Student: The target is N5-carboxyaminoimidazole ribonucleotide mutase from Candidatus Gottesmanbacteria: MIVIIAGSERDAETYKEIARNLEKFLVPFKVHIASAHKTPEYLLKILDSYEKKQKPLIYICVAGRSNALGGFVDAHTVYPVINCPPKSAAFAGLDILSSLRMPSGIAALTVLEADQASLAAVKMLALQNKRLKNKIVTFQNQMKKEVLKINQ

The starting nanobody, numbered sequentially, is: QVQLQESGGGLVQAGGSLRLSCAASGQTFRIGAMGWFRQAPGKEREFVALIFSYSGSTYYADSVQGRFTISRDNAETTVYLQMNSLKPEDTAVYYCAASSSSSLSPDNEDDYWGQGTQVTVSS

Co-folded model of the target and the binder:
């Protein structure tokens, strides 16, 4: 299961692209809108609902600017967390540092492109899922075929 | 919460066509996939067709491939099932389903279901 949490509906372009790419791999996922800064109690309620299920989970967190979302989620779960911040020119692009510079003890990863964040999450699930592993192999073989075709 | 409203069922002669509709309302951003299942008398509910909410990719049961087409209205979360070349074997109650994931299954607790609409194909 992959859980997408977006900090705002304004992040729709990014979280929808993540979702479209997860559909290509036939991976179950859910989307929630919750802000670490503005709705922390609601965010905790969402996280508690998933943690009590005790199913393999990957979180993908979509928030920009002063990004608190990924670090907040990472501190509340034993499961992997991937930041995928929306593309932004804010602060000359330096707002990305809020997704990269995590405090000590926080292990949120960061993947900048939505399609790559989806693939990273699928690869993590595939460690224990042979069907997903085979889908990744098929995907990689298609990429190899496309490159080799250019040399023909 | 997500609510589903179905329409378009009825009686049709073999070889005829019907179009089913299912309108979703409420927190539609929670819907990862929509589709159709059917249940003939004395049989288990079986998969018919699926459309993914974000990519629009479609999937069909082998028994309806080439005869049925699932589509959606880009402006609304309404899903259609165009049923062509209908056979008596297609007679069933047709259920619209919506899932908060990219998977539709009778066992998924987070799925939403319509009340069903009867489709009857006379020979």
């Amino acid at each position: 299961m992959i859980v997408i949490i977006a900090g705002s509906e304004r992040d729709a372009e990014t979280y929808k692209e993540i979702a479209r790419n997860l559909e290509k791999f036939l991976v179950p996922f859910k989307v929630h809108i919750a802000s670490a800064h503005k709705t922390p109690e609601y965010l905790l309620k969402i996280l508690d609902s998933y943690e009590k299920k005790q199913k393999p989970l990957i979180y993908i967190c979509v928030a920009g600017r002063s990004n608190a979302l990924g670090g907040f989620v990472d501190a509340h779960t034993v499961y992997p967390v991937i930041n995928c911040p929306p593309k932004s020119a804010a602060f000359a692009g330096l707002d990305i540092l809020s997704s990269l510079r995590m405090p000590s003890g926080i292990a949120a990863l960061t993947v900048l492109e939505a399609d790559q964040a989806s693939l990273a999450a699928v690869k993590m699930l595939a460690l224990q899922n042979k069907r997903l592993k085979n889908k990744i192999v098929t995907f990689q073989n298609q990429m190899k075929k496309e490159v080799l075709k250019i040399n023909q | 919460q997500v609510q589903l409203q179905e329409s378009g069922g009825g009686l049709v002669q073999a070889g005829g066509s019907l179009r089913l509709s299912c309108a979703a309302s409420g927190q539609t951003f929670r819907i990862g996939a929509m589709g159709w299942f059917r249940q003939a008398p004395g049989k288990e509910r079986e998969f018919v067709a699926l459309i993914f909410s974000y990519s629009g990719s479609t999937y069909y049961a082998d028994s309806v491939q080439g005869r049925f087409t699932i589509s959606r209205d880009n402006a609304e979360t309404t899903v259609y099932l165009q049923m062509n070349s209908l056979k008596p074997e297609d007679t069933a109650v047709y259920y619209c389903a919506a899932s908060s994931s990219s998977s539709l299954s009778p066992d998924n607790e987070d799925d939403y279901w319509g009340q069903g609409t009867q489709v009857t194909v006379s020979s």

Tutor: All structures and effects on binding here are a model's predictions, plausible but unmeasured.

Student: What does the replacement S102R do?

Tutor: It is expected to reduce affinity greatly. In CDR3, Ser102 hydrogen-bonds to the backbone of target Val27 and lies against target Phe29. With arginine, the model cannot place the binder reliably, perhaps because the long side chain does not fit there.

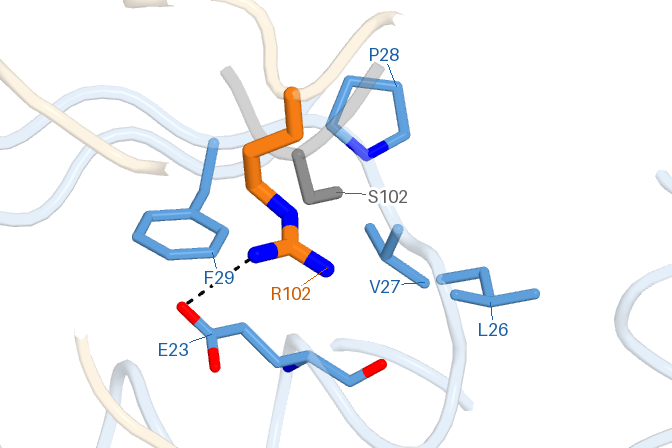
S102R near target Val27 and Phe29, with the old side chain gray, the new one orange and target residues blue. Only one of the repeated predictions is pictured each time, with dashes for its possible hydrogen bonds; a bond that most other predictions lack is treated as absent in the text.

Student: And S57L with Y59R, in CDR2?

Tutor: This is expected to be a stronger binder, and becomes the running best. Leu57 reaches target Lys24, plausibly using its hydrocarbon stem, where serine had no lasting contact. Arg59 only grazes target Leu26, which tyrosine rested against, so the pair gains despite that loss.

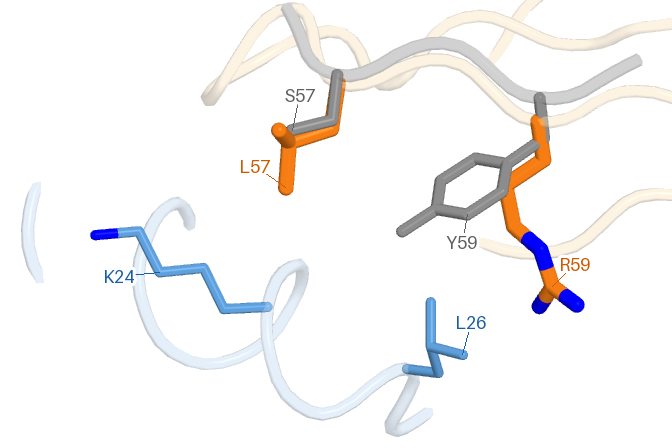
S57L and Y59R beside target Lys24 and Leu26.

Student: What about G32Y, Y54K and L57R?

Tutor: A much weaker binder is expected. Binder Tyr54 lay across target Lys16, Ala19, Arg20, Glu23 and Phe29, and Leu57 met target Lys24. No dependable pose remains. Added positive charge may suit that basic surface poorly, though bulk at binder position 32 could also matter.

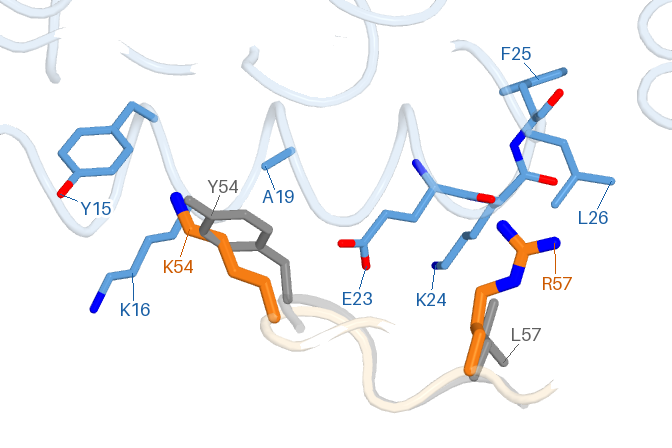
Y54K and L57R, overlaid on the earlier pose, near target Lys16, Glu23 and Lys24.

Student: How do G32L and S55F fare?

Tutor: They are expected to reduce affinity sharply. Binder Gly32 skimmed target Glu23, while Ser55 hydrogen-bonded to it and touched target Arg20. The pose becomes uncertain; phenylalanine lacks serine's hydroxyl, and either larger residue might crowd the site.

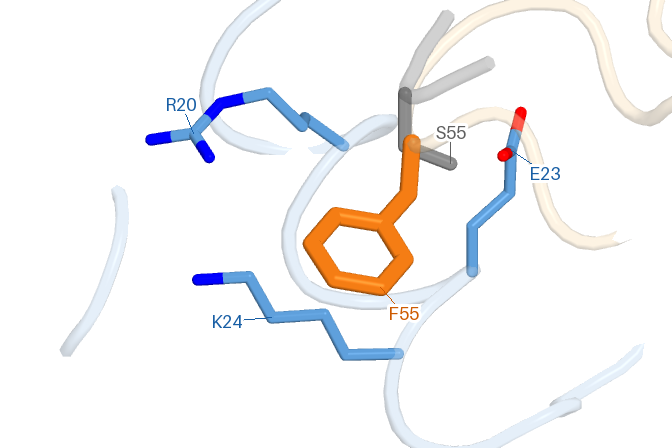
S55F by target Arg20, Glu23 and Lys24.

Student: Suppose the step is Y54T with S55G?

Tutor: Again, expect a far weaker binder, with no trustworthy placement. The pair removes both the ring covering the target helix and the hydroxyl bonding to target Glu23, so shrinking these residues probably leaves too little grip.

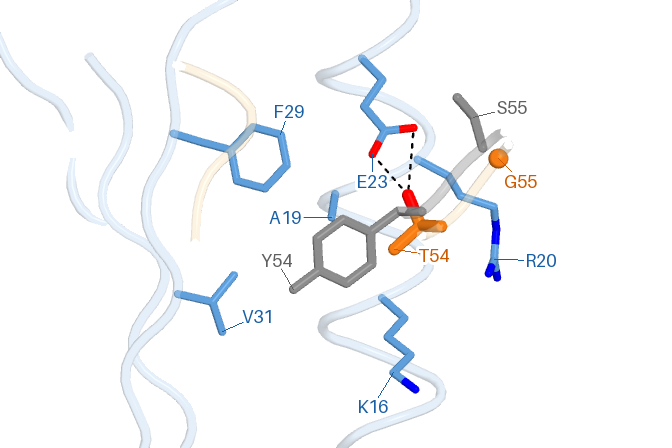
Y54T and S55G near target Ala19, Arg20 and Glu23.

Student: And F52R, S55K and D110W?

Tutor: A large drop in affinity is expected. Binder Phe52 rested on target Glu23 and Leu26, Ser55 bonded to that glutamate, and Asp110 formed a salt bridge with target Lys30. The variant has no settled pose, so the blame cannot be divided.

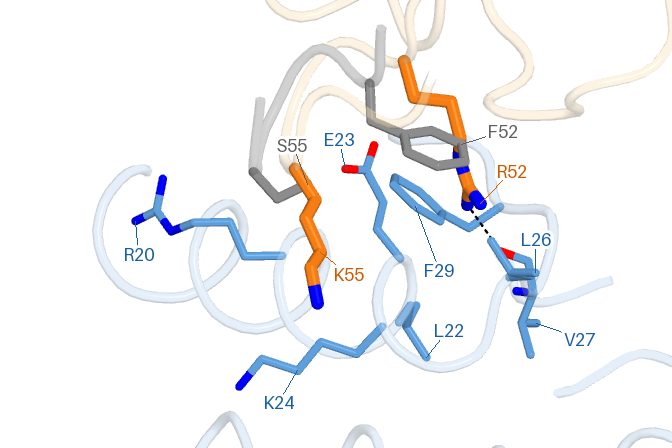
F52R and S55K around target Glu23 and Leu26.

Student: What does R30G do in CDR1?

Tutor: It is expected to enhance affinity, giving a new running best. Binder Arg30 only brushed target Val31, His32, Ile33 and Tyr42. Glycine makes no steady contact, but binder Phe29 now meets target Ile33, and Tyr54 reaches target Val31. Removing the arginine may let these rings settle closer.

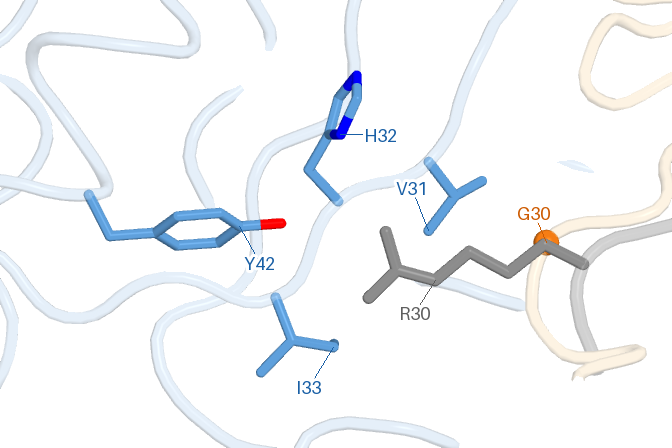
R30G near target Val31, His32, Ile33 and Tyr42.

Student: How about Y54D, S55R and L57N?

Tutor: That binder is expected to be much weaker. The replacements remove the ring, hydroxyl and leucine that held the target helix from Lys16 to Lys24, and no convincing pose emerges. Charged and polar substitutes apparently cannot reproduce that fit.

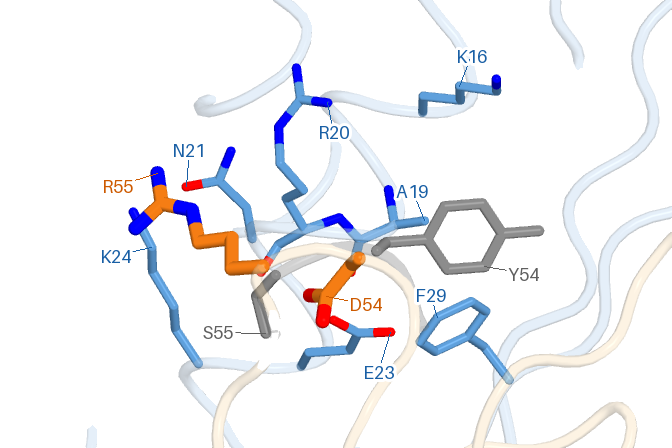
Y54D and S55R, overlaid on the earlier pose, near target Arg20 and Glu23.

Student: And F52P with S101G?

Tutor: Affinity is expected to fall steeply. Pro52 keeps target Glu23 but loses Leu26, and Gly101 gives up target Lys30, merely grazing target Phe29. Binder Tyr54 also loses target Val31. A new hydrogen bond from Ser100 to target Lys30 apparently cannot compensate.

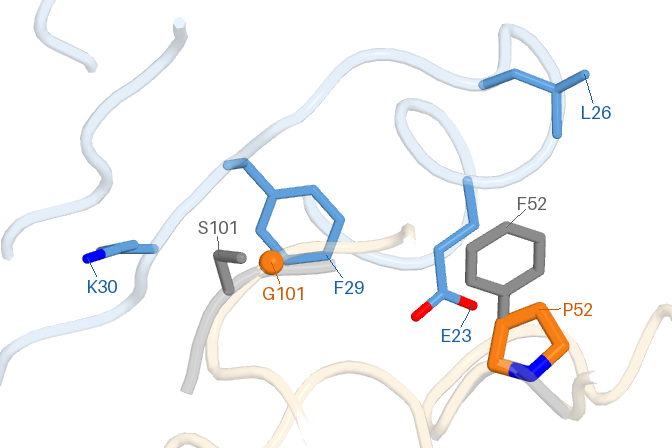
F52P and S101G with target Glu23, Leu26, Phe29 and Lys30.

Student: What follows from G32K, S101F and D110W?

Tutor: They are expected to reduce affinity greatly. Lys32 gains target Phe29 and Phe101 adds target Met1, but Trp110 forfeits the salt bridge. Binder Tyr54 and Arg59 lose target Val31 and Leu26, and Ser102 loses a backbone-to-backbone hydrogen bond with target Phe29. The added bulk may displace the binder.

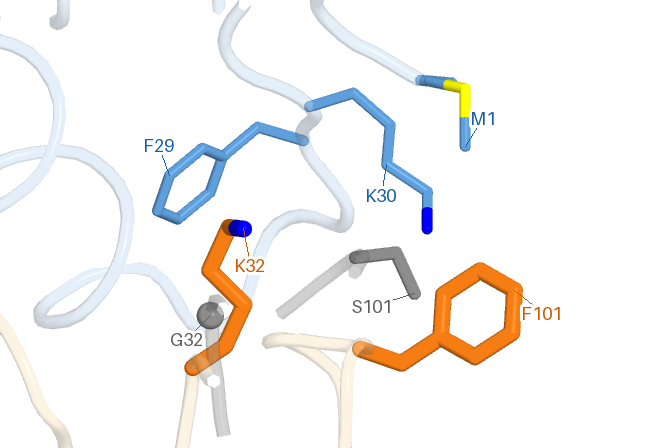
S101F and G32K beside target Met1, Phe29 and Lys30.

Student: What about S53G, S55T and S103R?

Tutor: Affinity is expected to stay about level, so the running best stands. Gly53 gains a backbone hydrogen bond to target Glu23; Thr55 preserves serine's bonds and adds target Lys24; Arg103, like serine, hardly reaches target Pro28. Perhaps offsetting the gains, binder Leu57 and Arg59 lose their contacts, and Ser102 its backbone pairing.

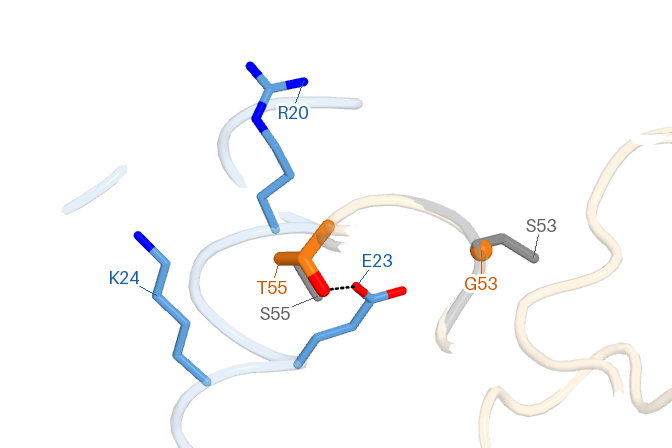
S55T and S53G by target Arg20, Glu23 and Lys24.

Student: And F29H, S101R and S103H?

Tutor: A weaker binder is expected. None of the new side chains holds a steady contact, so the hold on target Ile33 and Lys30 loosens, and Ser102's backbone pairing goes. Histidine, being more polar, may suit Ile33 less than phenylalanine does.

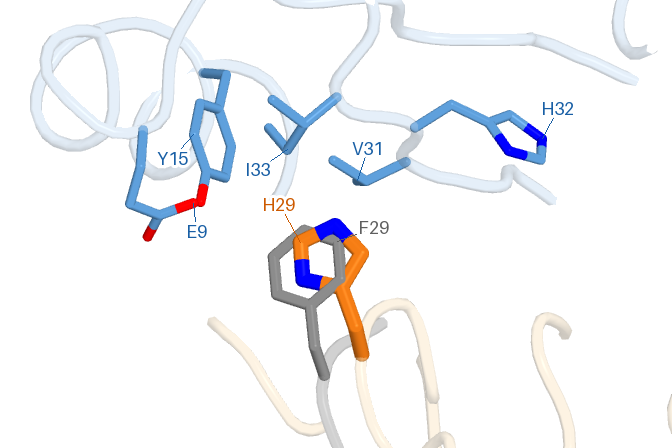
F29H near target Tyr15, Val31 and Ile33.

Student: How does Y54I with S101R do?

Tutor: It is expected to cut affinity severely. Ile54 keeps the backbone bond to target Glu23, but of tyrosine's broad footprint only target Arg20 remains. Arg101 trades target Lys30 for Met1 and approaches target Lys53, where like charges may repel.

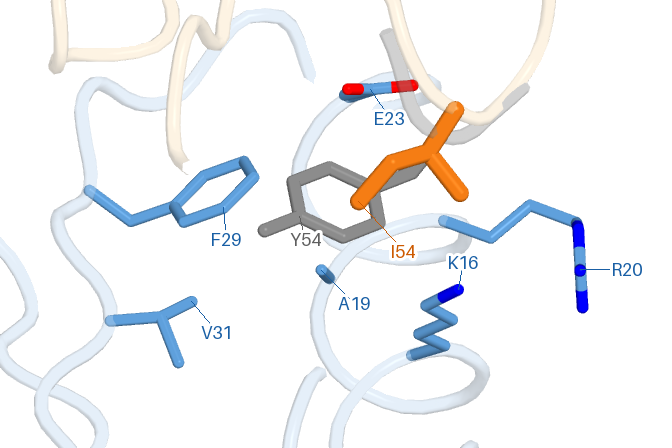
Y54I with target Lys16, Arg20, Glu23 and Phe29.

Student: And R59K, S101P and D110L?

Tutor: These are expected to reduce affinity. Lys59 touches target Leu26 as arginine now does, but Pro101 and Leu110 both let go of target Lys30, and Tyr54 loses target Val31. The missing salt bridge is a plausible contributor.

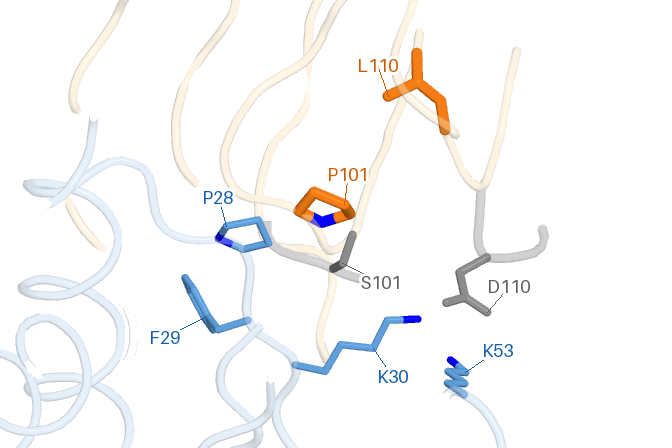
S101P and D110L near target Pro28, Phe29 and Lys30.

Student: What do M34R, S53T and S101I bring?

Tutor: An expected gain in affinity, and this becomes the running best. Thr53 makes a backbone hydrogen bond to target Glu23, which serine scarcely touched. Ile101 keeps target Lys30 and adds Pro28, a natural partner for a nonpolar side chain. Binder position 34 has no steady contact before or after, leaving its role unexplained.

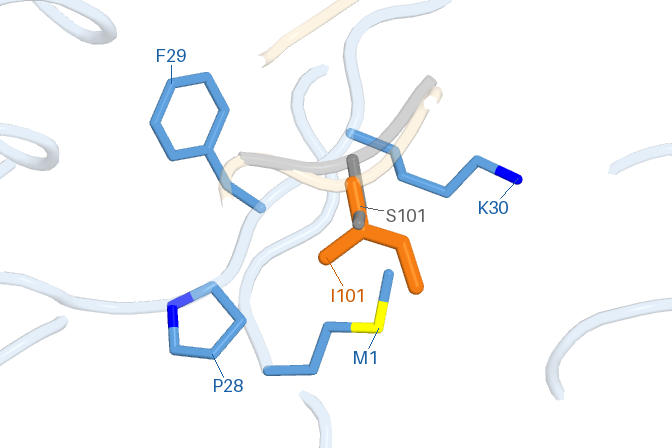
S101I beside target Pro28 and Lys30.

Student: And S100T, I101V and S103E?

Tutor: The result is expected to be a stronger binder and is carried forward. Thr100 hydrogen-bonds to target Lys30, which serine only brushed. Val101 retains isoleucine's contacts, and Glu103 newly rests on target Pro28. Their individual shares are unknown.

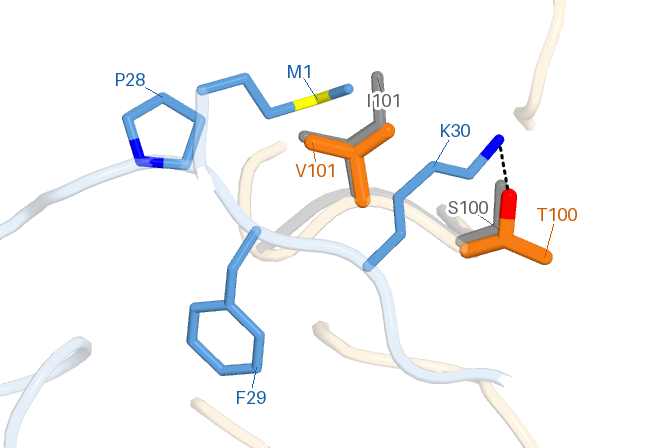
I101V and S100T near target Pro28 and Lys30.

Student: What does S102F do?

Tutor: It is expected to reduce affinity greatly. Phe102 lies on target Leu26, Val27 and Pro28, but serine's hydrogen bonds to the backbone of target Val27 and Phe29 vanish, as do the contacts of Thr100 and Glu103. Together with S102R, this suggests the position needs a small hydrogen-bonding residue.

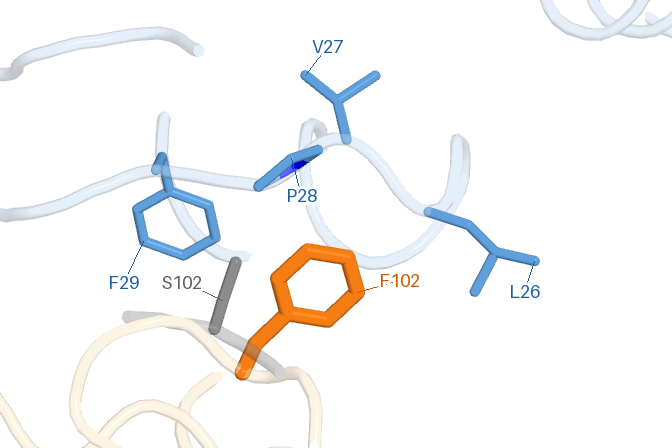
S102F with target Leu26, Val27, Pro28 and Phe29.

Student: Which design is best overall?

Tutor: The one carrying R30G, M34R, S53T, S57L, Y59R, S100T, S101V and S103E. It has a confidently predicted interface and is expected to bind far more strongly than the start: QVQLQESGGGLVQAGGSLRLSCAASGQTFGIGARGWFRQAPGKEREFVALIFTYSGLTRYADSVQGRFTISRDNAETTVYLQMNSLKPEDTAVYYCAASTVSELSPDNEDDYWGQGTQVTVSS

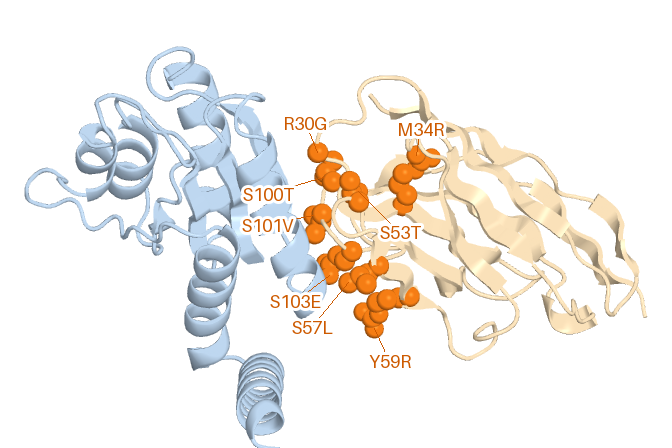
The final complex, with the target pale blue, the binder pale orange and side chains that differ from the start as orange spheres.

Student: So what does this target want from a binder?

Tutor: Along the target helix, the predictions favor aromatic residues at binder positions 52 and 54, a small hydroxyl at 55 for target Glu23, and leucine at 57 against target Lys24. Along the neighboring loop and strand, they favor Ser102 bonding to the backbone, a branched nonpolar residue at 101 on target Pro28, and Thr100 and Asp110 engaging target Lys30. In CDR1, they favor glycine at 30, with binder Phe29 covering target Tyr15, Val31, His32 and Ile33.

They disfavor bulk at binder position 102. Judging only from combined replacements, they also disfavor large residues at 32 and 55, arginine at 101, and giving up the aromatic rings or the Asp110 salt bridge.